The target is a DUF1403 family protein from Hyphomicrobiales, or possibly one domain of it: MARAAQESYALAAELSRRSNILLSVAPKLRAKKAARVVDLLLADDCVSAPGAATSAGLSDRATRRLFDRLMALGAVRELSGRGNFRLYGL

The starting design is an 89-residue minibinder: SEEFFKTLKELIKLLLLILYRRLKKKKKGDKKENKKIEKEAKKIKKIAKKITDEKDPKKAAKELAKVAKKYGLRGIASAIARLEAAVFD

Structure prediction before any mutation:
Amino acid sequence: MARAAQESYALAAELSRRSNILLSVAPKLRAKKAARVVDLLLADDCVSAPGAATSAGLSDRATRRLFDRLMALGAVRELSGRGNFRLYGL
Amino acid sequence: SEEFFKTLKELIKLLLLILYRRLKKKKKGDKKENKKIEKEAKKIKKIAKKITDEKDPKKAAKELAKVAKKYGLRGIASAIARLEAAVFD
């Protein structure tokens, strides 16, 4: 009970922290279509790389570069790694 | 309980930031559409205040989760559900 509550509080705090990082870096992204990927990440528990590419109208390469940059900035984490199917989240 | 409400207030603040970003992106030169967007922003603010003023922590959490789900903010809704379950099991 106490551990589950502590973990749940920590989850909420991390969501808030990473969301605020994402909101702060979003204006610095040059790709016009990057805004759509930011909106997906702010809304969803996780976002697949193919889903983000399709939704934003980005190439696979541009999508990979965007996620790599967002990870380097500390806003986004890779949740699972599979060749052509990567999941990202906050 | 004080920590619970503090956490809900932080999630409300985040929800407002995200929704205001969406509404600002929808704004155009069209005055009619911009007035509609401003009216929606006022509604969201009133709902957030009502949740903030709610004294029952379970009810406040349920209402916030309902708003998050309505606006497609599944991450926030999930965090609230986990917190509510862990605290009030």

The site is mostly helical. It runs along the target's A4 to A26, through Y9, L15 and L23, and continues over A35, V38, L42 and A43, with acidic groups at D39, D44 and D45. The binder meets it with helix 1, helix 4 and nearby loops. All structures and binding effects here are computed, not measured, and may be mistaken. Each mutant is compared with the parent sequence, the best design up to that point.

## Mutant 1: R21W/L73D/A86V

R21W/L73D/A86V is predicted to bind far less well than the parent sequence. In the parent, binder R21 lies against target V38 and forms a salt bridge with D39, L73 rests on A43, and A86 sits against A4 and A5. The mutant cannot be placed reliably, so its contacts are unknown. The lost salt bridge, a new charge beside A43 or added bulk could each contribute.

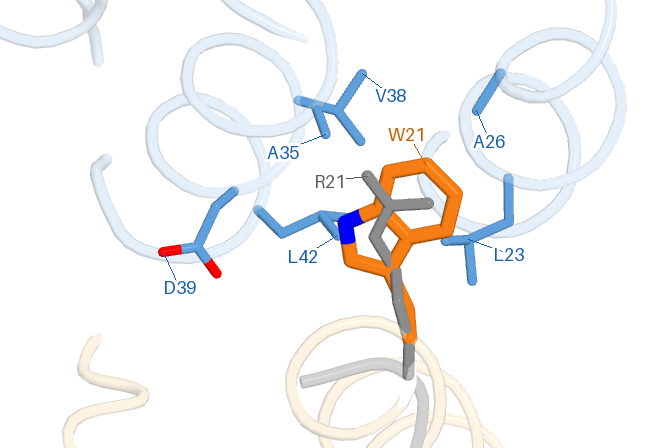
R21W near target L23, V38 and D39, with the old side chain gray, the new one orange and target residues blue. Each close-up shows one of several predicted models, with close polar atoms joined by dashes; the description keeps to bonds found in a majority of the models.

## Mutant 2: K25N/K45E

The complex with K25N/K45E is likely about as tight as the parent's. Binder loop residue 25 gives up its salt bridge with target D39 and only grazes A35, while position 45, in helix 2, makes no lasting contact in either form. The salt bridge appears dispensable. The parent is kept.

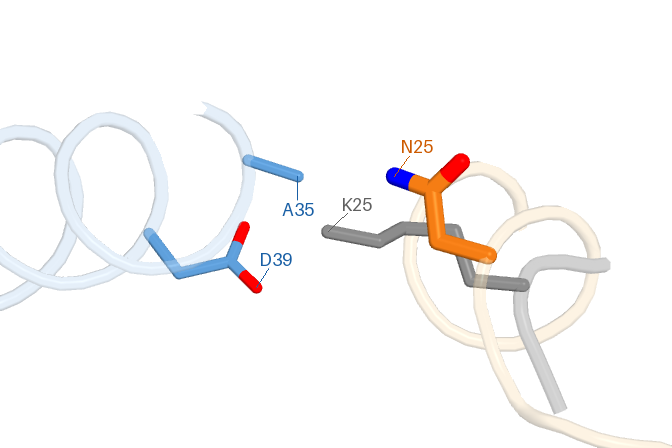
K25N beside target A35 and D39.

## Mutant 3: L11M/L83W

In the calculations, L11M/L83W weakens binding severely, and no reliable complex emerges. The parent's L11 only brushes target A12, whereas its L83, in helix 4, packs against S8 and Y9. Tryptophan may be too large there, but its effect cannot be separated from the methionine's.

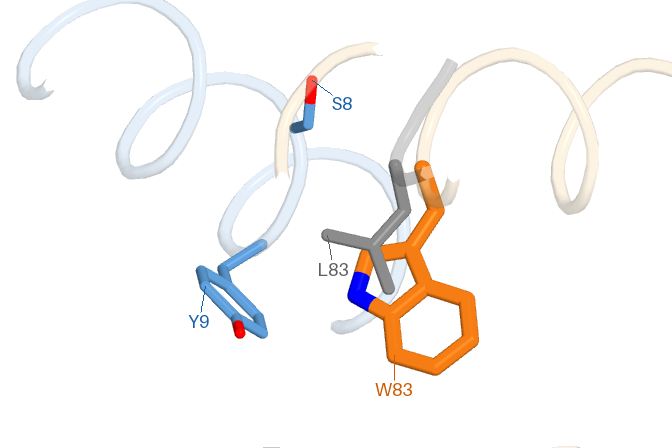
L83W, laid onto the parent's pose, beside target S8 and Y9.

## Mutant 4: G72L/L73E/R82L

The binder carrying G72L/L73E/R82L is predicted to fall far short of the parent, and its position on the target is uncertain. The parent's G72 and L73 lie by target A43, and its R82 makes a backbone hydrogen bond with S8 and leans on L11. Replacing glycine may strain the loop, and glutamate is a poor partner for alanine's methyl group. As in mutant 1, an acid at 73 accompanies a large loss.

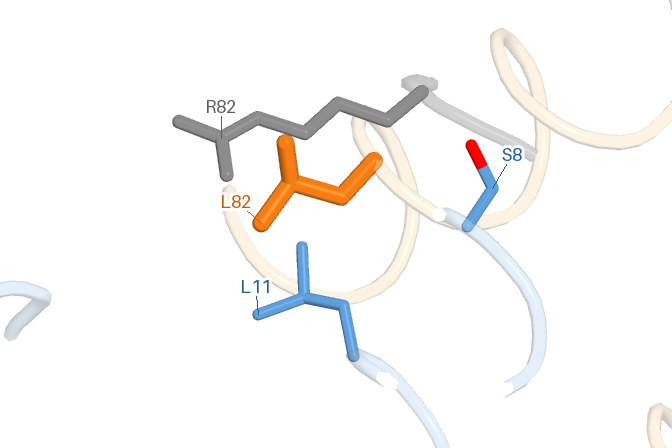
R82L, laid onto the parent's pose, beside target S8 and L11.

## Mutant 5: R74Y/S78N

The complex with R74Y/S78N is likely looser than the parent's. Binder Y74 keeps the backbone-to-backbone hydrogen bond with target A43 but cannot replace arginine's salt bridge with D44. Residue 78 just reaches D45 either way. Losing a positive charge beside this acidic loop is a plausible cause, though it is not tested alone.

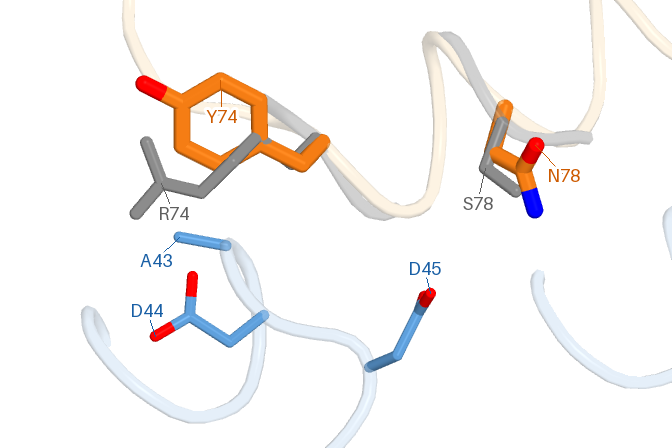
R74Y and S78N near target A43, D44 and D45.

## Mutant 6: K25R/R82P/L83V

K25R/R82P/L83V is computed to weaken binding. Binder R25 retains the salt bridge with target D39 but also presses against the like-charged R36. P82 touches S8 without arginine's hydrogen bond or its contact with L11, while V83 still meets S8 and Y9. Charge repulsion and a proline disturbing helix 4 are both reasonable suspects.

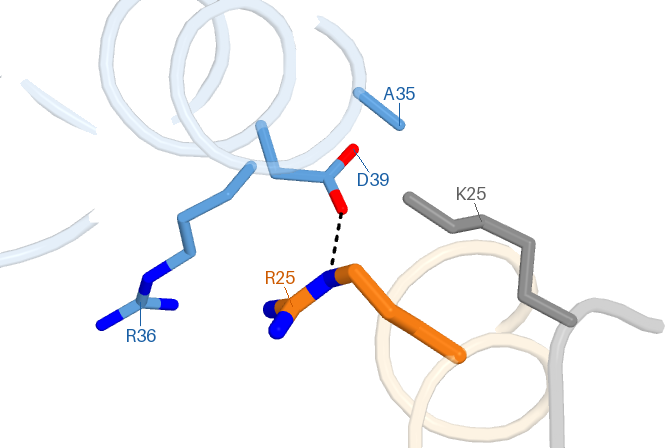
K25R among target A35, R36 and D39.

## Mutant 7: R21F/A79V

With R21F/A79V, the binder outperforms the parent in predicted binding. Its F21 loses the salt bridge with target D39 but spreads across L23, A35, V38, D39 and L42, and binder R22 takes over the charge pairing. In helix 4, A79 scarcely reached target L15, whereas V79 fits against L11, A12 and L15. Both mutations cover nonpolar surface, so either or both may explain the gain. This becomes the parent sequence.

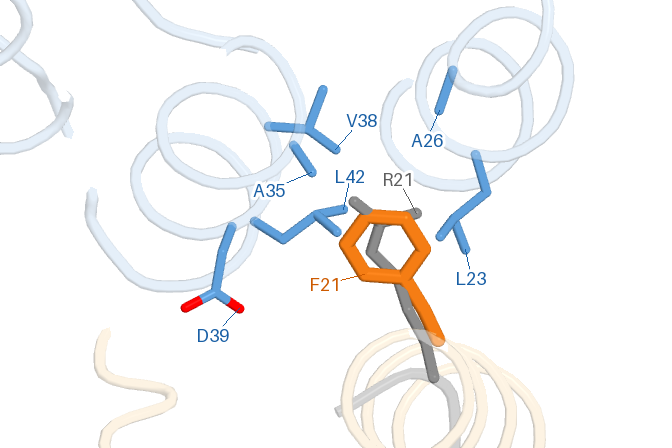
R21F against target L23, A35, V38, D39 and L42.

## Mutant 8: K46A/G75T

The complex with K46A/G75T is likely tighter than the parent's. Binder position 46 has no lasting target contact before or after. T75 keeps glycine's backbone hydrogen bond with target A43, adds hydrogen bonds to the backbones of A43 and D45 and to the D45 side chain, and packs against L15.

Threonine offers a hydroxyl and a methyl where a polar loop meets a nonpolar helix face, making it the likelier source of the gain. Both mutations are carried forward.

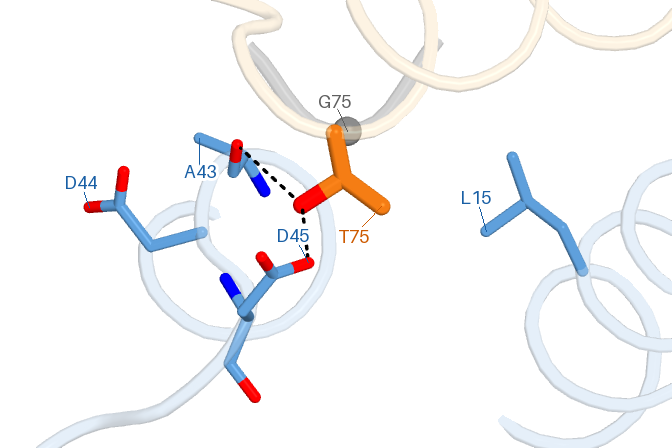
G75T between target L15 and residues A43, D44 and D45.

## Mutant 9: F21Q/L73H

F21Q/L73H is predicted to weaken binding greatly. Binder F21 covers target L23, A26, A35 and V38 in the parent, but Q21 retains only L23. H73 merely skims L42 and A43, and both the R22 salt bridge and T75's backbone-to-backbone bond disappear. More polar side chains at these two nonpolar contacts seem to unsettle their neighbors too.

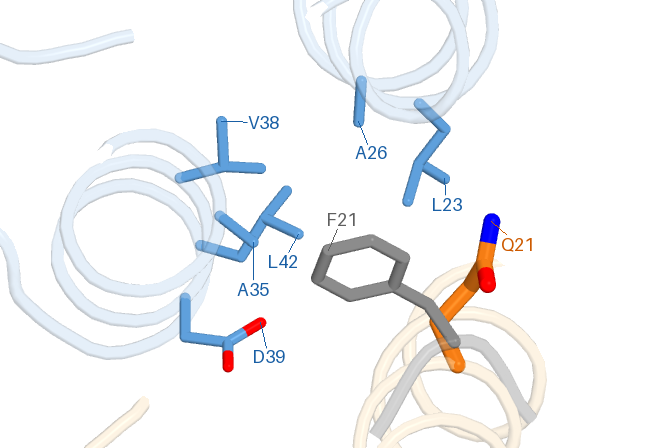
F21Q near target L23, A26, A35 and V38.

## Mutant 10: K62N/A65I

The binder carrying K62N/A65I roughly matches the parent in modelled binding. Both positions lie in helix 3 and make no sustained target contact before or after, which probably explains the tolerance. Neither mutation is kept.

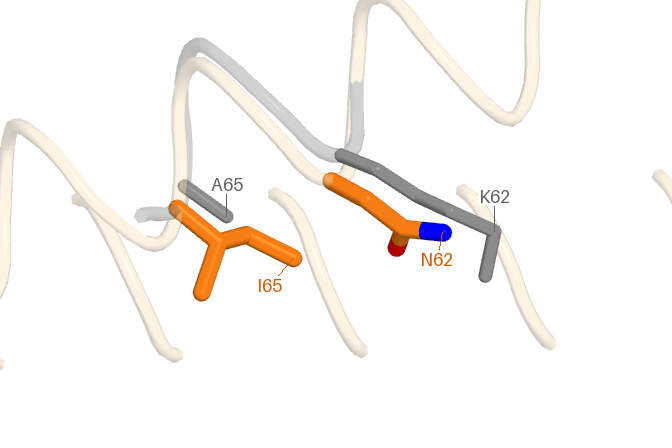
K62N and A65I, with no target residue close enough to draw.

## Mutant 11: E3L/D89N

The complex with E3L/D89N is likely no different in strength from the parent's. Binder residue 3 lies against target Y9 as either glutamate or leucine, and N89 loses only a faint contact with M1. Extra hydrophobicity at this end of helix 1 seems to add little, and the parent stays.

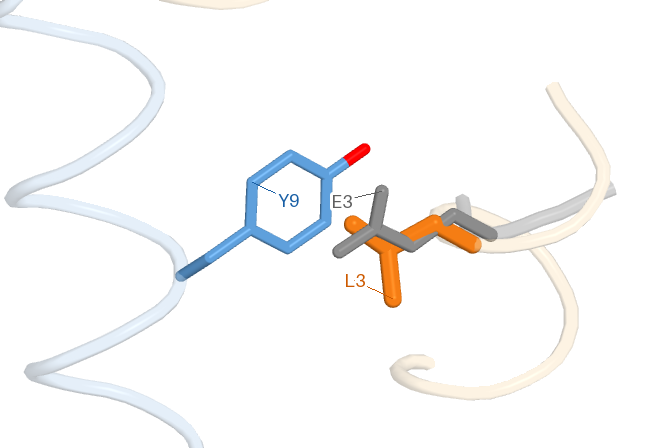
E3L beside target Y9.

## Mutant 12: T7D/V79K

In the calculations, T7D/V79K weakens binding drastically and leaves no dependable binding geometry. The parent's T7 rests on target Y9, and its V79 on L11, A12 and L15. Both mutations bring charge to a packing contact, where shedding water would be costly. Either could be responsible.

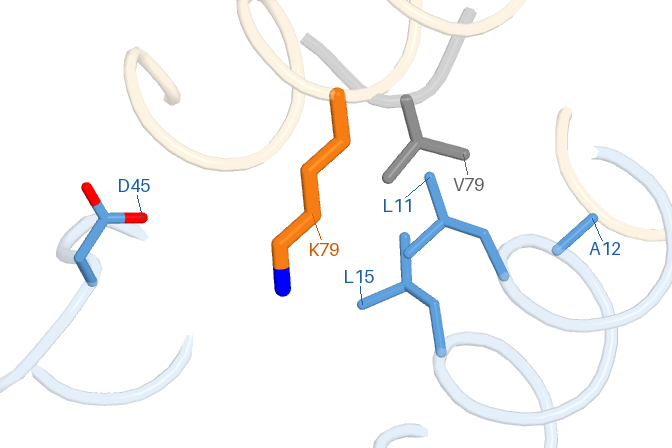
V79K near target L11, A12, L15 and D45.

## Mutant 13: E3L/F21Y/D89N

The binder carrying E3L/F21Y/D89N underperforms the parent in predicted binding. Since E3L/D89N was neutral in mutant 11, the loss points to F21Y. The ring still meets target L23, A26 and V38 but trades A35 for L42. Binder K25 replaces R22 in pairing with D39, and L73 loses A43. The added hydroxyl probably suits this nonpolar patch poorly and shifts the fit.

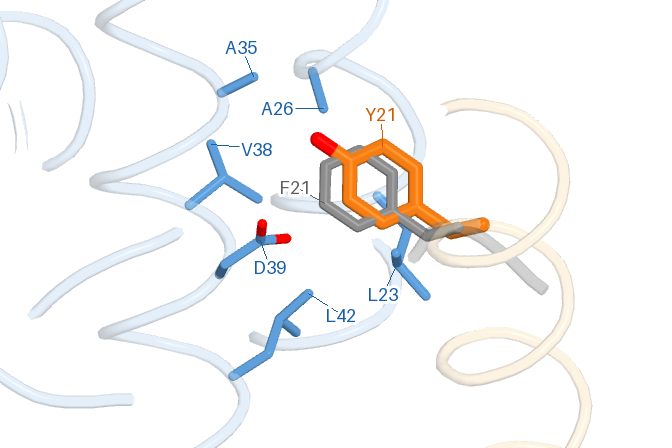
F21Y among target L23, A26, A35, V38 and L42.

## Mutant 14: E3L/K25N

The complex with E3L/K25N is likely about as tight as the parent's. Binder residue 3 still contacts target Y9, and residue 25 lies against A35 as either lysine or asparagine. This agrees with mutants 2 and 11, and the parent is unchanged.

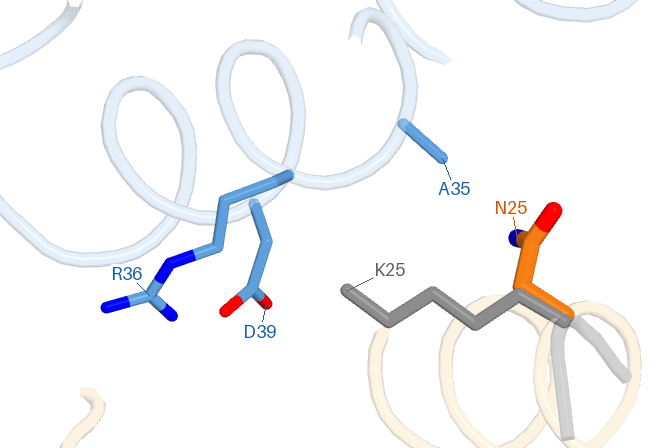
K25N near target A35, R36 and D39.

## Mutant 15: K13D/L17K/I76L

K13D/L17K/I76L is computed to strengthen binding. Binder L17 only grazed target N20 and L23 in the parent, whereas K17 hydrogen-bonds to N20 and packs against L23. Lysine suits such a mixed surface, having a hydrocarbon stem and a polar tip. L76 settles against target L15, which I76 hardly reached, while position 13 makes no steady target contact. The credit cannot be divided, and all three mutations enter the parent sequence.

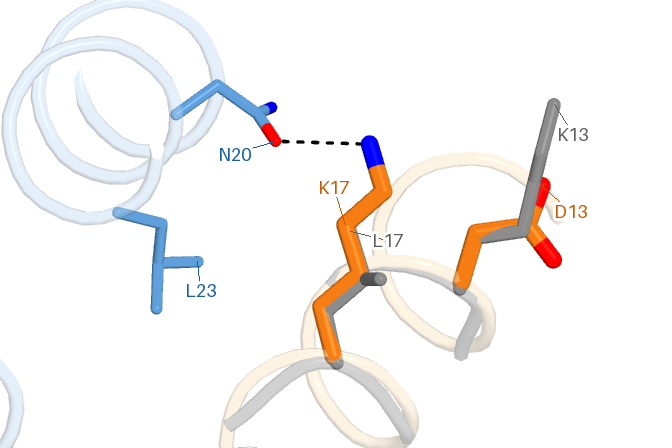
L17K and K13D, with target N20 and L23.

## Mutant 16: K17P/V79I

With K17P/V79I, the binder is predicted to bind less well than the parent. Its P17 loses the hydrogen bond to target N20 and nearly leaves L23, and proline may also distort helix 1. I79 keeps A12 and L15 and reaches L11 as well. The contacts implicate the proline, though isoleucine is not tested alone. The parent is kept.

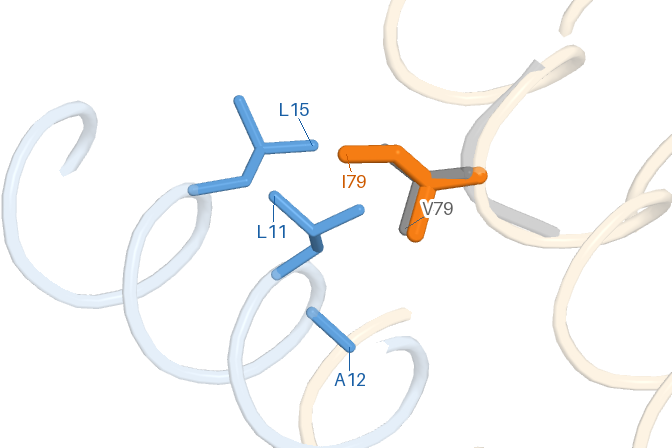
V79I against target L11, A12 and L15.

## The resulting design

The best design overall is mutant 15: SEEFFKTLKELIDLLLKILYFRLKKKKKGDKKENKKIEKEAKKIKAIAKKITDEKDPKKAAKELAKVAKKYGLRTLASVIARLEAAVFD

It carries K13D/L17K/R21F/K46A/G75T/I76L/A79V. It is predicted to bind far better than the starting design, and its interface is modelled with confidence.

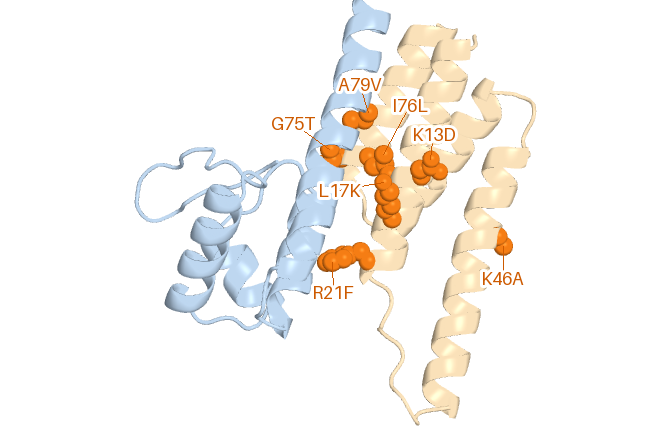
The final complex, with the target pale blue, the binder pale orange and side chains that differ from the start as orange spheres.

## What this target wants

The predictions favor nonpolar side chains fitted to the target's helical faces. At binder position 21, phenylalanine covers target L23, A26, A35 and V38 and is preferred to tyrosine. Binder V79 and L76 meet target L15, while L73 rests on A43 and L83 on S8 and Y9.

Around this core, the predictions favor matched polar groups: threonine at binder position 75 for the target's A43 to D45, lysine at 17 for N20, and arginines at 74 and 22 for D44 and D39. Most of these preferences are inferred from combined mutations. Binder positions 3, 25, 45, 62, 65 and 89 tolerate some change.

The features to avoid are those found in mutants with weaker predicted binding: charged or polar replacements at binder positions 73 and 79, aspartate at 7, glutamine at 21, tryptophan at 21 or 83, proline within the contacting helices, and an arginine crowding the target's R36.